Side-chain edits in a minibinder against UPF0235 protein KDK44_02920

The binder covers a largely nonpolar surface of UPF0235 protein KDK44_02920, from a Chlamydiia bacterium, spanning several strands, the end of a helix, an aromatic loop and the C-terminal tail. The 85-residue starting design meets it mainly through its second helix and fourth strand. Nothing here is measured in a laboratory: every structure and every effect on binding is computed.

Target sequence: MLRQQAASKKIFGQKYPSFRSTIVIIQVKVIASARENRVVGFDNEVLKVKCTAIAEKGKANAAVIALLADYYGVSKSAITIVRGATSSFKTVNVATTMSL

Starting binder: MIYSAYLFSPNGELPVYEEDDDLKEFKRNVTRRIRENASKYSRIVVERDGKVVFEYRGKKGGPLNKEEILRRLELIFLALKQLEQ

In silico complex, binder last:
């Protein structure tokens, strides 16, 4: 049974739940054989990513994982391609610290 | 659903506060404040219906790095949007 104590946060400081890994789902479009590895940005809720890796089955995946990990400041193990491993359009899970 | 953000400055000044029940407007307003003034803030707290869902602090209590916080907030706003499903 949860007690209501949120009204006191100014007086007691904020009560924070334990922050845990939360999975954020991102749609990614990979532009292979680019001149640089770079996160371009979101366009219509799809994150566009340029990779220098060639467009062979799965060859860009390690580069995409490394690039997203660096971009978001998370470990590579926090980035998982869950759909589209052999497609330029990928569904990616990003584990991040928050409470939901 | 009410989304709230507190943007804290060093030295205990009253935080800047944003609130909105529209996530798109909330994201827009918080993002604008960060883009304009990230160096004035040392800490951000985001709440959903009064419950803290995200906290971020500048290194050693110093100013927020604009690009780092914007990239992290991108994930947070996506997570919040996915909860509205």
């Amino acid at each position: 049974m949860l007690r209501q104590q949120a009204a006191s946060k100014k007086i007691f400081g904020q009560k924070y739940p334990s922050f845990r890994s939360t999975i954020v789902i991102i749609q990614v479009k990979v532009i292979a054989s680019a001149r640089e590895n770079r996160v371009v940005g979101f366009d219509n809720e799809v994150l566009k990513v340029k990779c220098t890796a060639i467009a062979e089955k799965g060859k860009a995946n390690a580069a995409v994982i490394a690039l997203l990990a660096d971009y978001y400041g998370v470990s590579k193990s926090a980035i998982t391609i869950v759909r589209g491993a052999t497609s330029s359009f990928k569904t990616v899970n990003v584990a991040t610290t928050m409470s939901l | 659903m009410i989304y709230s953000a507190y943007l804290f400055s060093p030295n205990g000044e009253l935080p800047v506060y944003e609130e909105d029940d529209d996530l798109k407007e909330f994201k827009r307003n918080v993002t604008r404040r960060i883009r304009e003034n990230a160096s004035k803030y040392s800490r951000i707290v985001v709440e959903r219906d009064g419950k803290v869902v995200f906290e971020y602090r500048g290194k050693k209590g110093g100013p927020l790095n604009k690009e780092e916080i914007l990239r992290r907030l991108e994930l947070i706003f996506l997570a919040l949007k996915q909860l509205e499903q």

Each mutant is made from, and compared with, the best design so far, called the parent sequence. Edited residues always belong to the binder.

1. The first mutant has phenylalanine in place of Glu74, a helix residue that lies against target Phe42 and hydrogen-bonds to target Tyr72. Predicted affinity decreases, and no reliable pose emerges. The ring probably cannot replace a carboxylate that accepts a bond from the tyrosine hydroxyl.

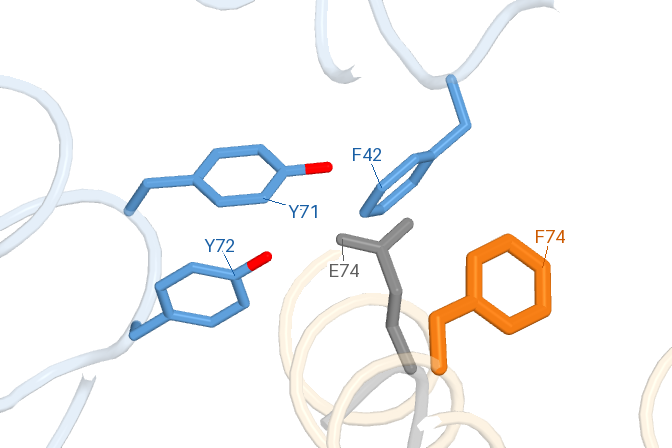
Phenylalanine in place of Glu74 near target Phe42, Tyr71 and Tyr72, with the old side chain gray, the new one orange and target residues blue. Only one of the repeated predictions is pictured each time, with dashes for its possible hydrogen bonds; the discussion ignores those that don't recur across predictions.

2. This mutant has tyrosine in place of Glu47, leucine in place of Glu74 and tyrosine in place of Gln82. Glu47 has no stable partner, Glu74 bonds to target Tyr72, and Gln82 bonds to the backbone of target Ile25. Binding is predicted to be much worse, with the placement uncertain. Removing polar anchors from the helix is a plausible cause.

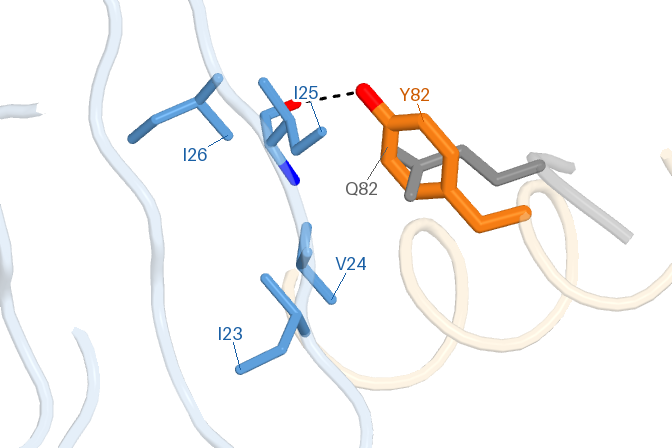
Tyrosine in place of Gln82, beside target residues Ile23 to Ile26.

3. Methionine goes in place of Phe54, which grazes target Phe19 and Thr97, and arginine in place of both Leu78 and Lys81. Leu78 rests on target Val24 and Phe42, while Lys81 forms a salt bridge with target Glu45. The edits are expected to hurt, and the complex cannot be modelled reliably. Arginine 81 conserves the charge, so a new charge on the nonpolar patch under position 78 is the likelier fault.

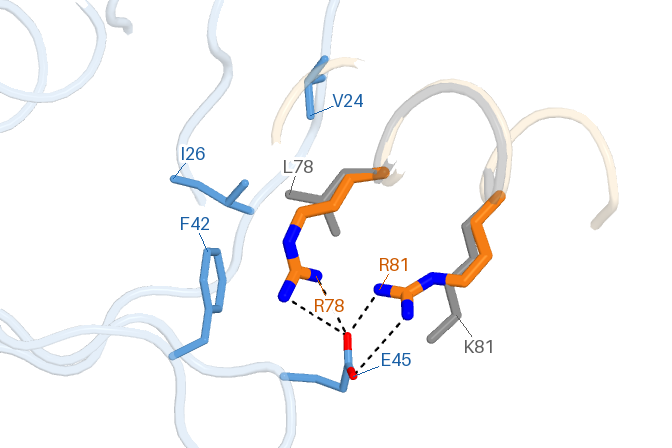
Arginine in place of Leu78 and Lys81, with target Val24, Ile26, Phe42 and Glu45.

4. Here the binder has glutamate in place of Tyr6, tyrosine in place of Arg71 and isoleucine in place of Leu78. Tyr6 makes no lasting contact, Arg71 lies along target Tyr71 and bonds to its backbone, and Leu78 covers the Val24 patch. Predicted affinity decreases sharply, leaving no trustworthy pose. Arginine's bond may be missed, and β-branched isoleucine may suit the helix less well.

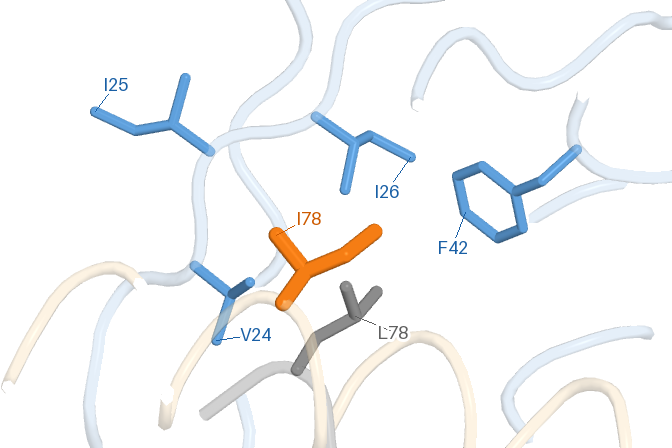
Isoleucine in place of Leu78, with target Val24, Ile25, Ile26 and Phe42.

5. The edits are tryptophan in place of Tyr6, leucine in place of Phe54 and phenylalanine in place of Leu78. Of the old residues, only Leu78 presses firmly on the target. The mutant is predicted to bind far worse and finds no dependable position. Together with the other edits at 78, this hints that leucine's shape matters as well as its hydrophobicity, though none tests it alone.

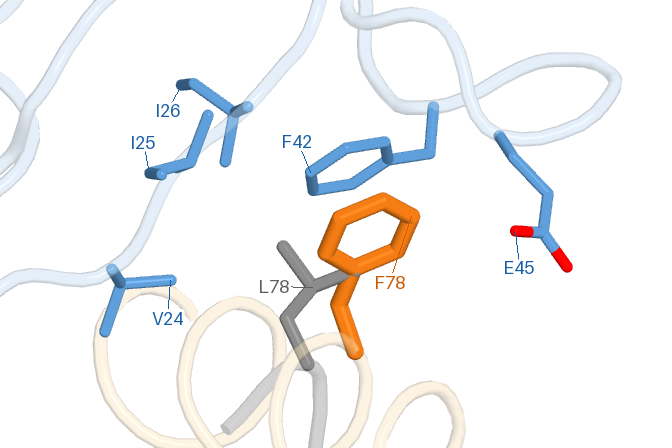
Phenylalanine in place of Leu78, near target Val24, Ile26, Phe42 and Glu45.

6. A single edit puts arginine in place of Glu68, a helix residue with no consistent target contact. It is predicted to improve binding and enters the parent sequence. The arginine only brushes target Gly73, so contacts explain little, but reversing the charge near target Asp70 may turn repulsion into attraction.

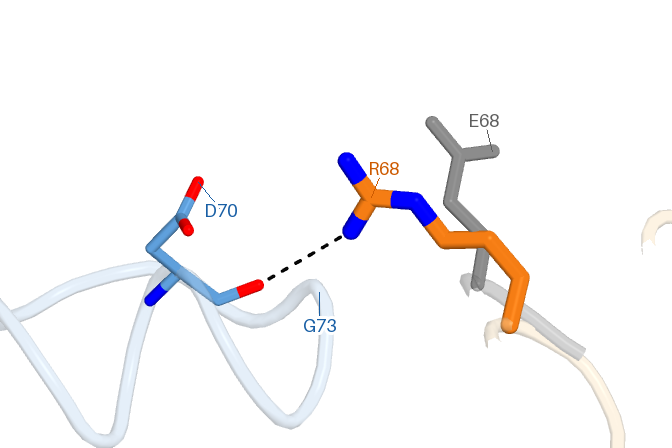
Arginine in place of Glu68, with target Asp70 and Gly73.

7. This mutant has asparagine in place of Arg71, which leans on target Tyr71, and arginine in place of Ile76, which leans on target Met98. Predicted affinity increases, and both edits are carried forward. Both old contacts survive in a shifted pose, and Arg76 adds hydrogen bonds to target Thr96 and the Thr97 backbone. Binder Glu74 now also bonds to target Tyr71, perhaps because the shorter asparagine makes room, but the edits cannot be credited separately.

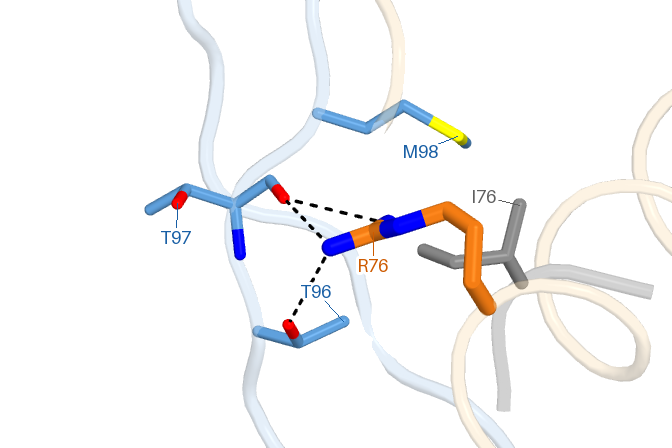
Arginine in place of Ile76, with target Thr96, Thr97 and Met98.

8. Tryptophan goes in place of Phe54, now without a steady partner, and lysine in place of Arg72, which bonds to the backbone of target Asp70 and Tyr71. The pair is predicted to impair binding. The pose moves, Trp54 skims target Phe19 and Thr97, and Lys72 hardly reaches target Tyr72 and Gly73. Backbone bonds lost from binder Arg72 and Arg76 may outweigh those gained elsewhere.

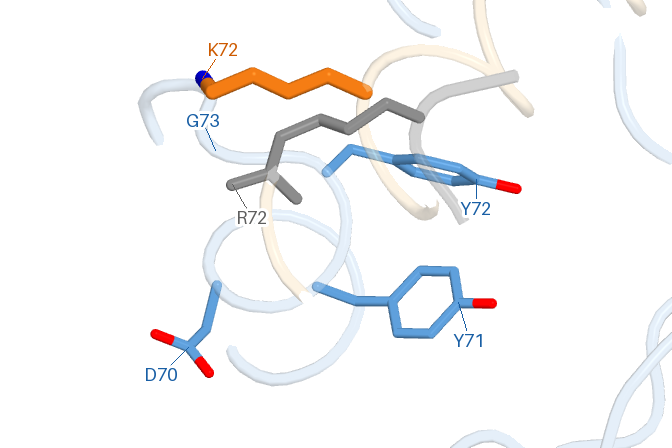
Lysine in place of Arg72, with target residues Asp70 to Gly73.

9. Tryptophan in place of Phe54 and lysine in place of Arg72 return, joined by isoleucine in place of Arg76, whose side chain bonds to target Thr96 and Thr97. This mutant is predicted to bind better and becomes the parent sequence. In a rearranged pose, Trp54 and Ile76 both meet target Met98, and Lys72 bonds to the backbone of target Tyr72 and Gly73. Only position 76 differs from mutant 8, so isoleucine is favored in this setting, probably by completing a nonpolar cluster around the methionine.

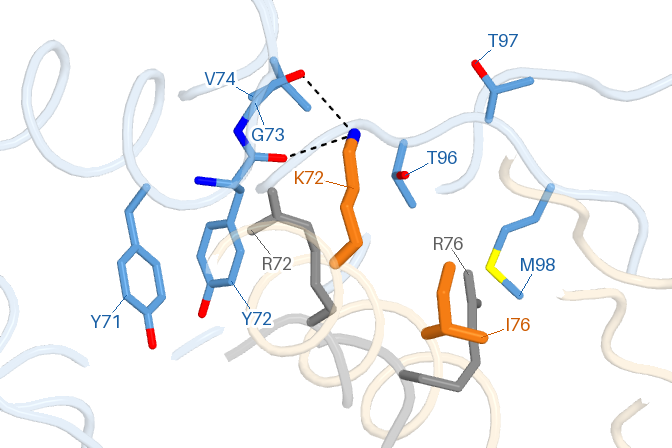
Lysine in place of Arg72 and isoleucine in place of Arg76, near target Tyr72, Gly73, Thr96 and Met98.

10. The edits are leucine in place of Phe8, aspartate in place of Asn71 and lysine in place of Leu75. Phe8 touches target Ile11, Asn71 bonds to target Tyr71, and Leu75 nestles among target Val24, Tyr72, Val94 and Thr96. Predicted affinity decreases steeply, and the pose is unresolved. Burying lysine in that pocket is probably costly, and aspartate cannot donate a bond to a backbone carbonyl.

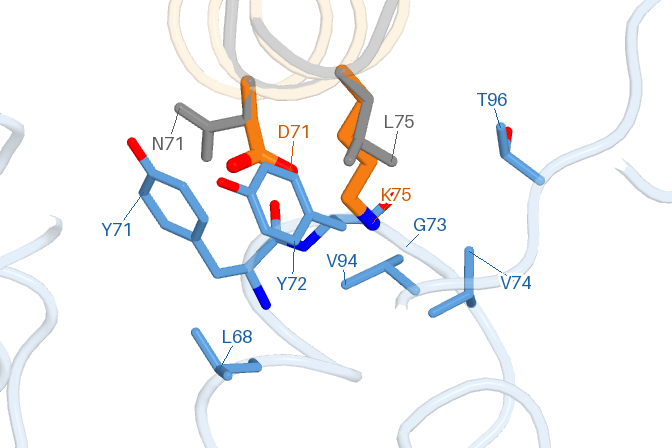
Lysine in place of Leu75 and aspartate in place of Asn71, overlaid on the parent's pose near target Tyr71, Tyr72, Val94 and Thr96.

11. This mutant has arginine in place of Glu74, methionine in place of Ile76 and threonine in place of Leu78. Glu74 bonds to target Tyr71 and Tyr72, Ile76 meets target Met98, and Leu78 spans target Val24 and Phe42. The combination is expected to hurt greatly. Met76 keeps its partner, but Arg74 retains only Phe42 and Thr78 only Val24, suggesting losses in both hydrogen bonding and nonpolar coverage.

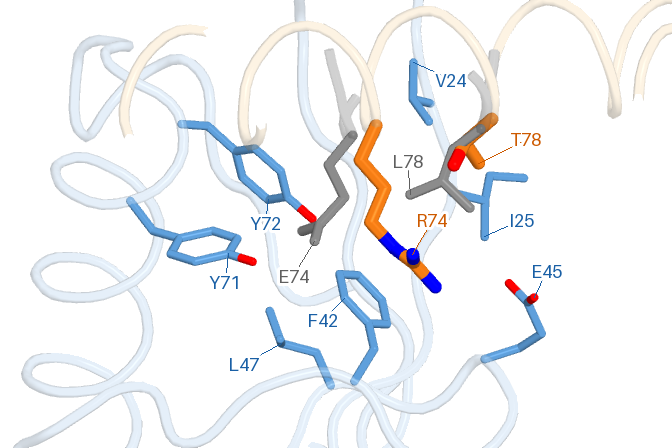
Arginine in place of Glu74 and threonine in place of Leu78, with target Val24, Phe42, Tyr71 and Tyr72.

12. Tryptophan stands in place of Tyr6, aspartate in place of Glu74 and alanine in place of Leu80. Tyr6 now touches target Ala7 and Ile11, Glu74 holds the tyrosine pair, and Leu80 grazes target Leu100. Binding is predicted to be far worse, with no credible pose. Aspartate keeps the charge but may be too short to reach the tyrosines.

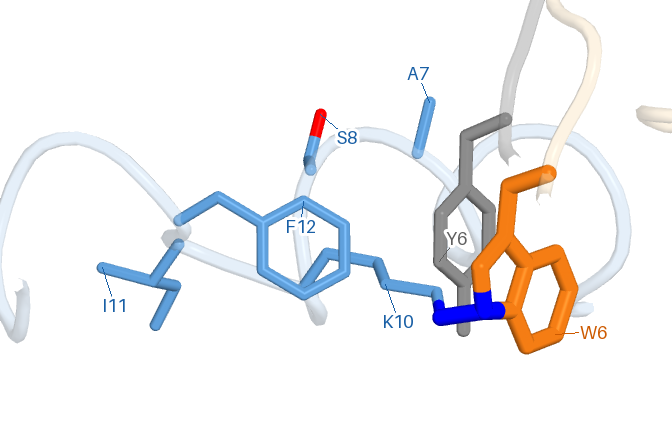
Tryptophan in place of Tyr6, near target Ala7, Ile11 and Phe12.

13. Here lysine goes in place of Tyr17, which contacts target Arg3 and Gln4, and glutamate in place of Lys72, which bonds to the target's Tyr72 and Gly73 backbone. Predicted affinity is essentially unchanged, and the parent sequence stays. Lys17 has no regular partner, and Glu72 merely rests on target Tyr72. A shifted pose may compensate, as binder Arg68 gains a salt bridge with target Asp70.

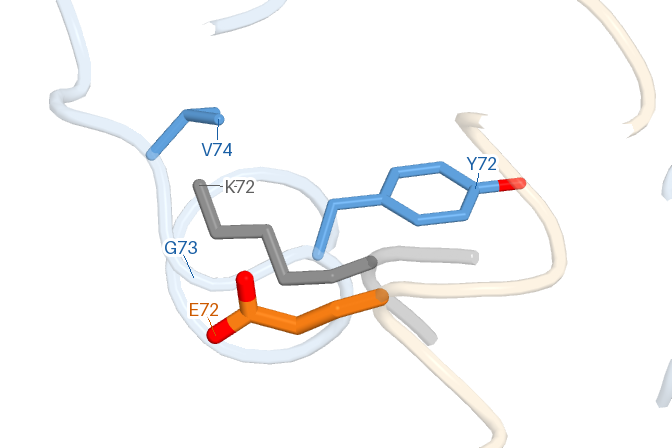
Glutamate in place of Lys72, with target Tyr72, Gly73 and Val74.

14. The sole edit is histidine in place of Pro15, a loop residue whose backbone bonds to target Gln4. It is expected neither to help nor to hurt, and is not kept. Histidine makes no persistent contact, so that peripheral bond seems dispensable.

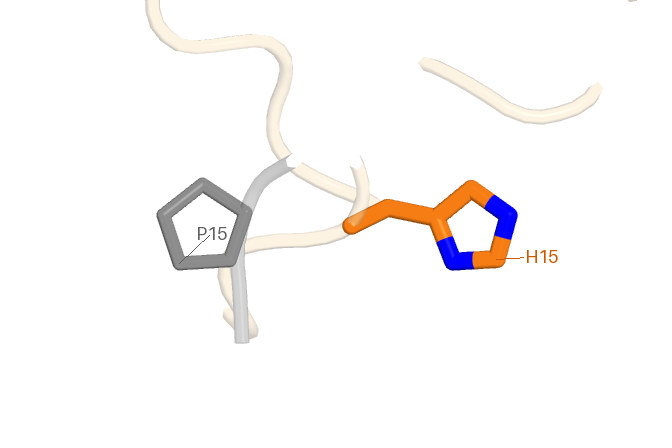
Histidine in place of Pro15, with the old binder overlaid on the new pose and no target residue near enough to draw.

15. This mutant has glutamine in place of Glu55, which lies on target Tyr16 and Phe19 and bonds to the former, and leucine in place of Glu74, partner of the tyrosine pair. Predicted affinity decreases markedly. Gln55 just reaches target Phe19, and Leu74 skims target Phe42 and Tyr71. Mutant 13 loses the Tyr16 bond without a net penalty, which points toward position 74.

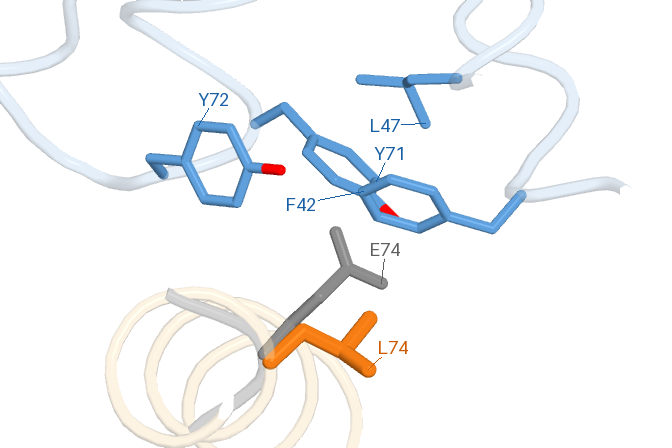
Leucine in place of Glu74, with target Phe42, Leu47, Tyr71 and Tyr72.

16. Tyrosine goes in place of Val52, which sits against target Pro17 and Phe19, and tryptophan in place of the tyrosine-bonding Glu74. The edits are predicted to impair binding severely, and no convincing complex results. Both rings may crowd their sites, and the carboxylate is again absent.

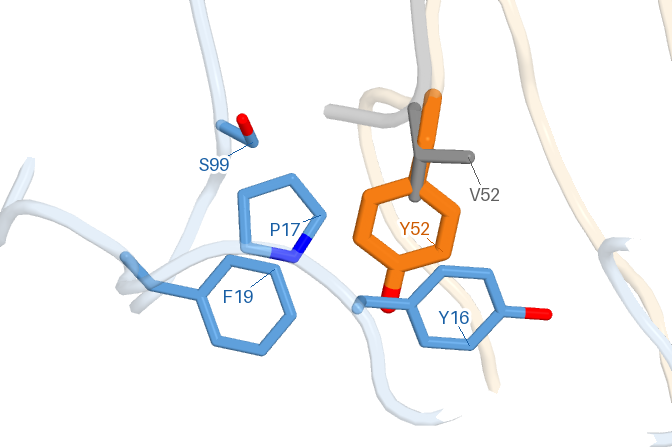
Tyrosine in place of Val52, with target Tyr16, Pro17, Phe19 and Ser99.

17. The edits are threonine in place of Glu47, which brushes target Lys10 and Ile11, and alanine in place of Leu83, which rests on target Leu100. They are expected to help, and both join the parent sequence. Thr47 has no stable contact and Ala83 scarcely meets Leu100, while binder Arg48 now lies against it. Trimming may let the target's tail settle, but the contacts offer no clear explanation.

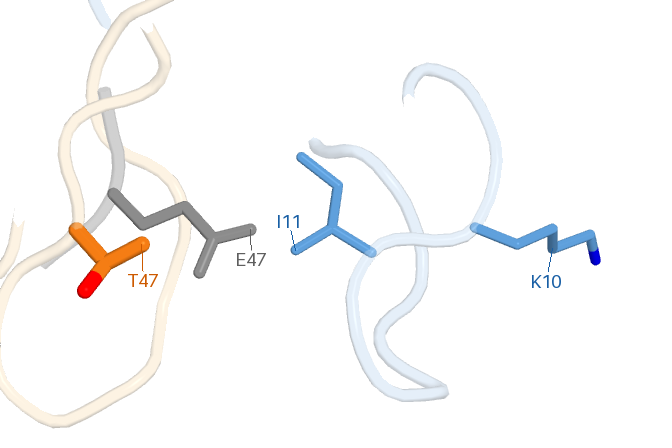
Threonine in place of Glu47, with target Lys10 and Ile11.

18. This mutant has tryptophan in place of Tyr6, now against target Phe12, and valine in place of Asn71, which bonds to the backbone and side chain of target Tyr71. It is predicted to bind worse. Trp6 moves to target Ser8 and Ile11, and Val71 touches target Tyr71 and Tyr72 without hydrogen bonds, whose loss may contribute.

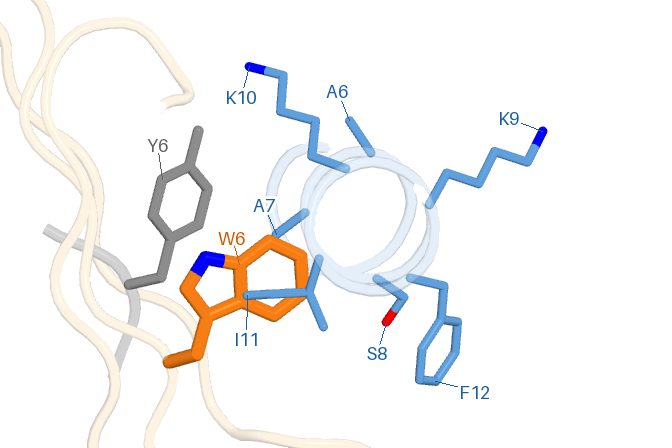
Tryptophan in place of Tyr6, with target residues Ala6 to Phe12.

The best design is mutant 17, which differs from the start by Thr47, Trp54, Arg68, Asn71, Lys72 and Ala83. It has a confidently modelled interface and is predicted to bind far better than the starting design.

Final binder: MIYSAYLFSPNGELPVYEEDDDLKEFKRNVTRRIRENASKYSRIVVTRDGKVVWEYRGKKGGPLNKERILNKLELIFLALKQAEQ

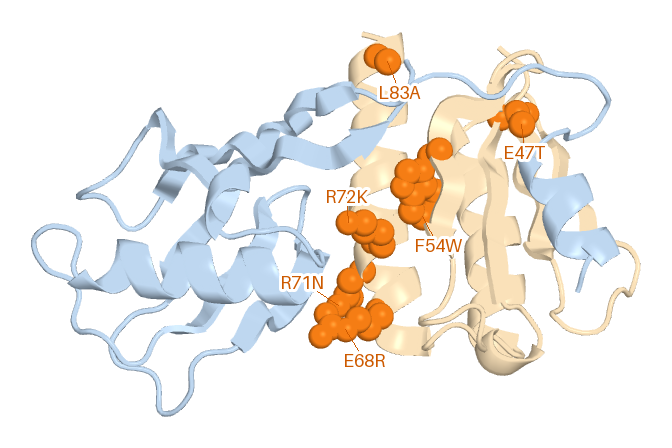
The final complex, with the target pale blue, the binder pale orange and side chains that differ from the start as orange spheres.

Against this target, the predictions favor a helix with an aliphatic core: binder Leu75 on target Val24, Tyr72, Val94 and Thr96, Leu78 on target Val24, Ile26 and Phe42, and Ile76, Ala79 and Leu80 joining Trp54 around target Met98. Polar anchors surround it. Binder Glu74 and Asn71 engage the target's tyrosine pair, Arg68 and Lys81 oppose target Asp70 and Glu45, and Gln82 bonds to the target's Ile25 backbone. On the binder's fourth strand, Val53 pairs with target Ser99, while Val52 and Glu55 cover target Tyr16 and Phe19.

The predictions most consistently disfavor replacing Glu74, since every mutant that does so fares worse. They also argue against charge at binder position 75, any tested substitute for Leu78, and a nonpolar or acidic residue at 71, although these edits appear only in combination. Binder positions 15, 17, 47 and 83 appear more forgiving, and the preferred side chains at 54, 72 and 76 are best judged together.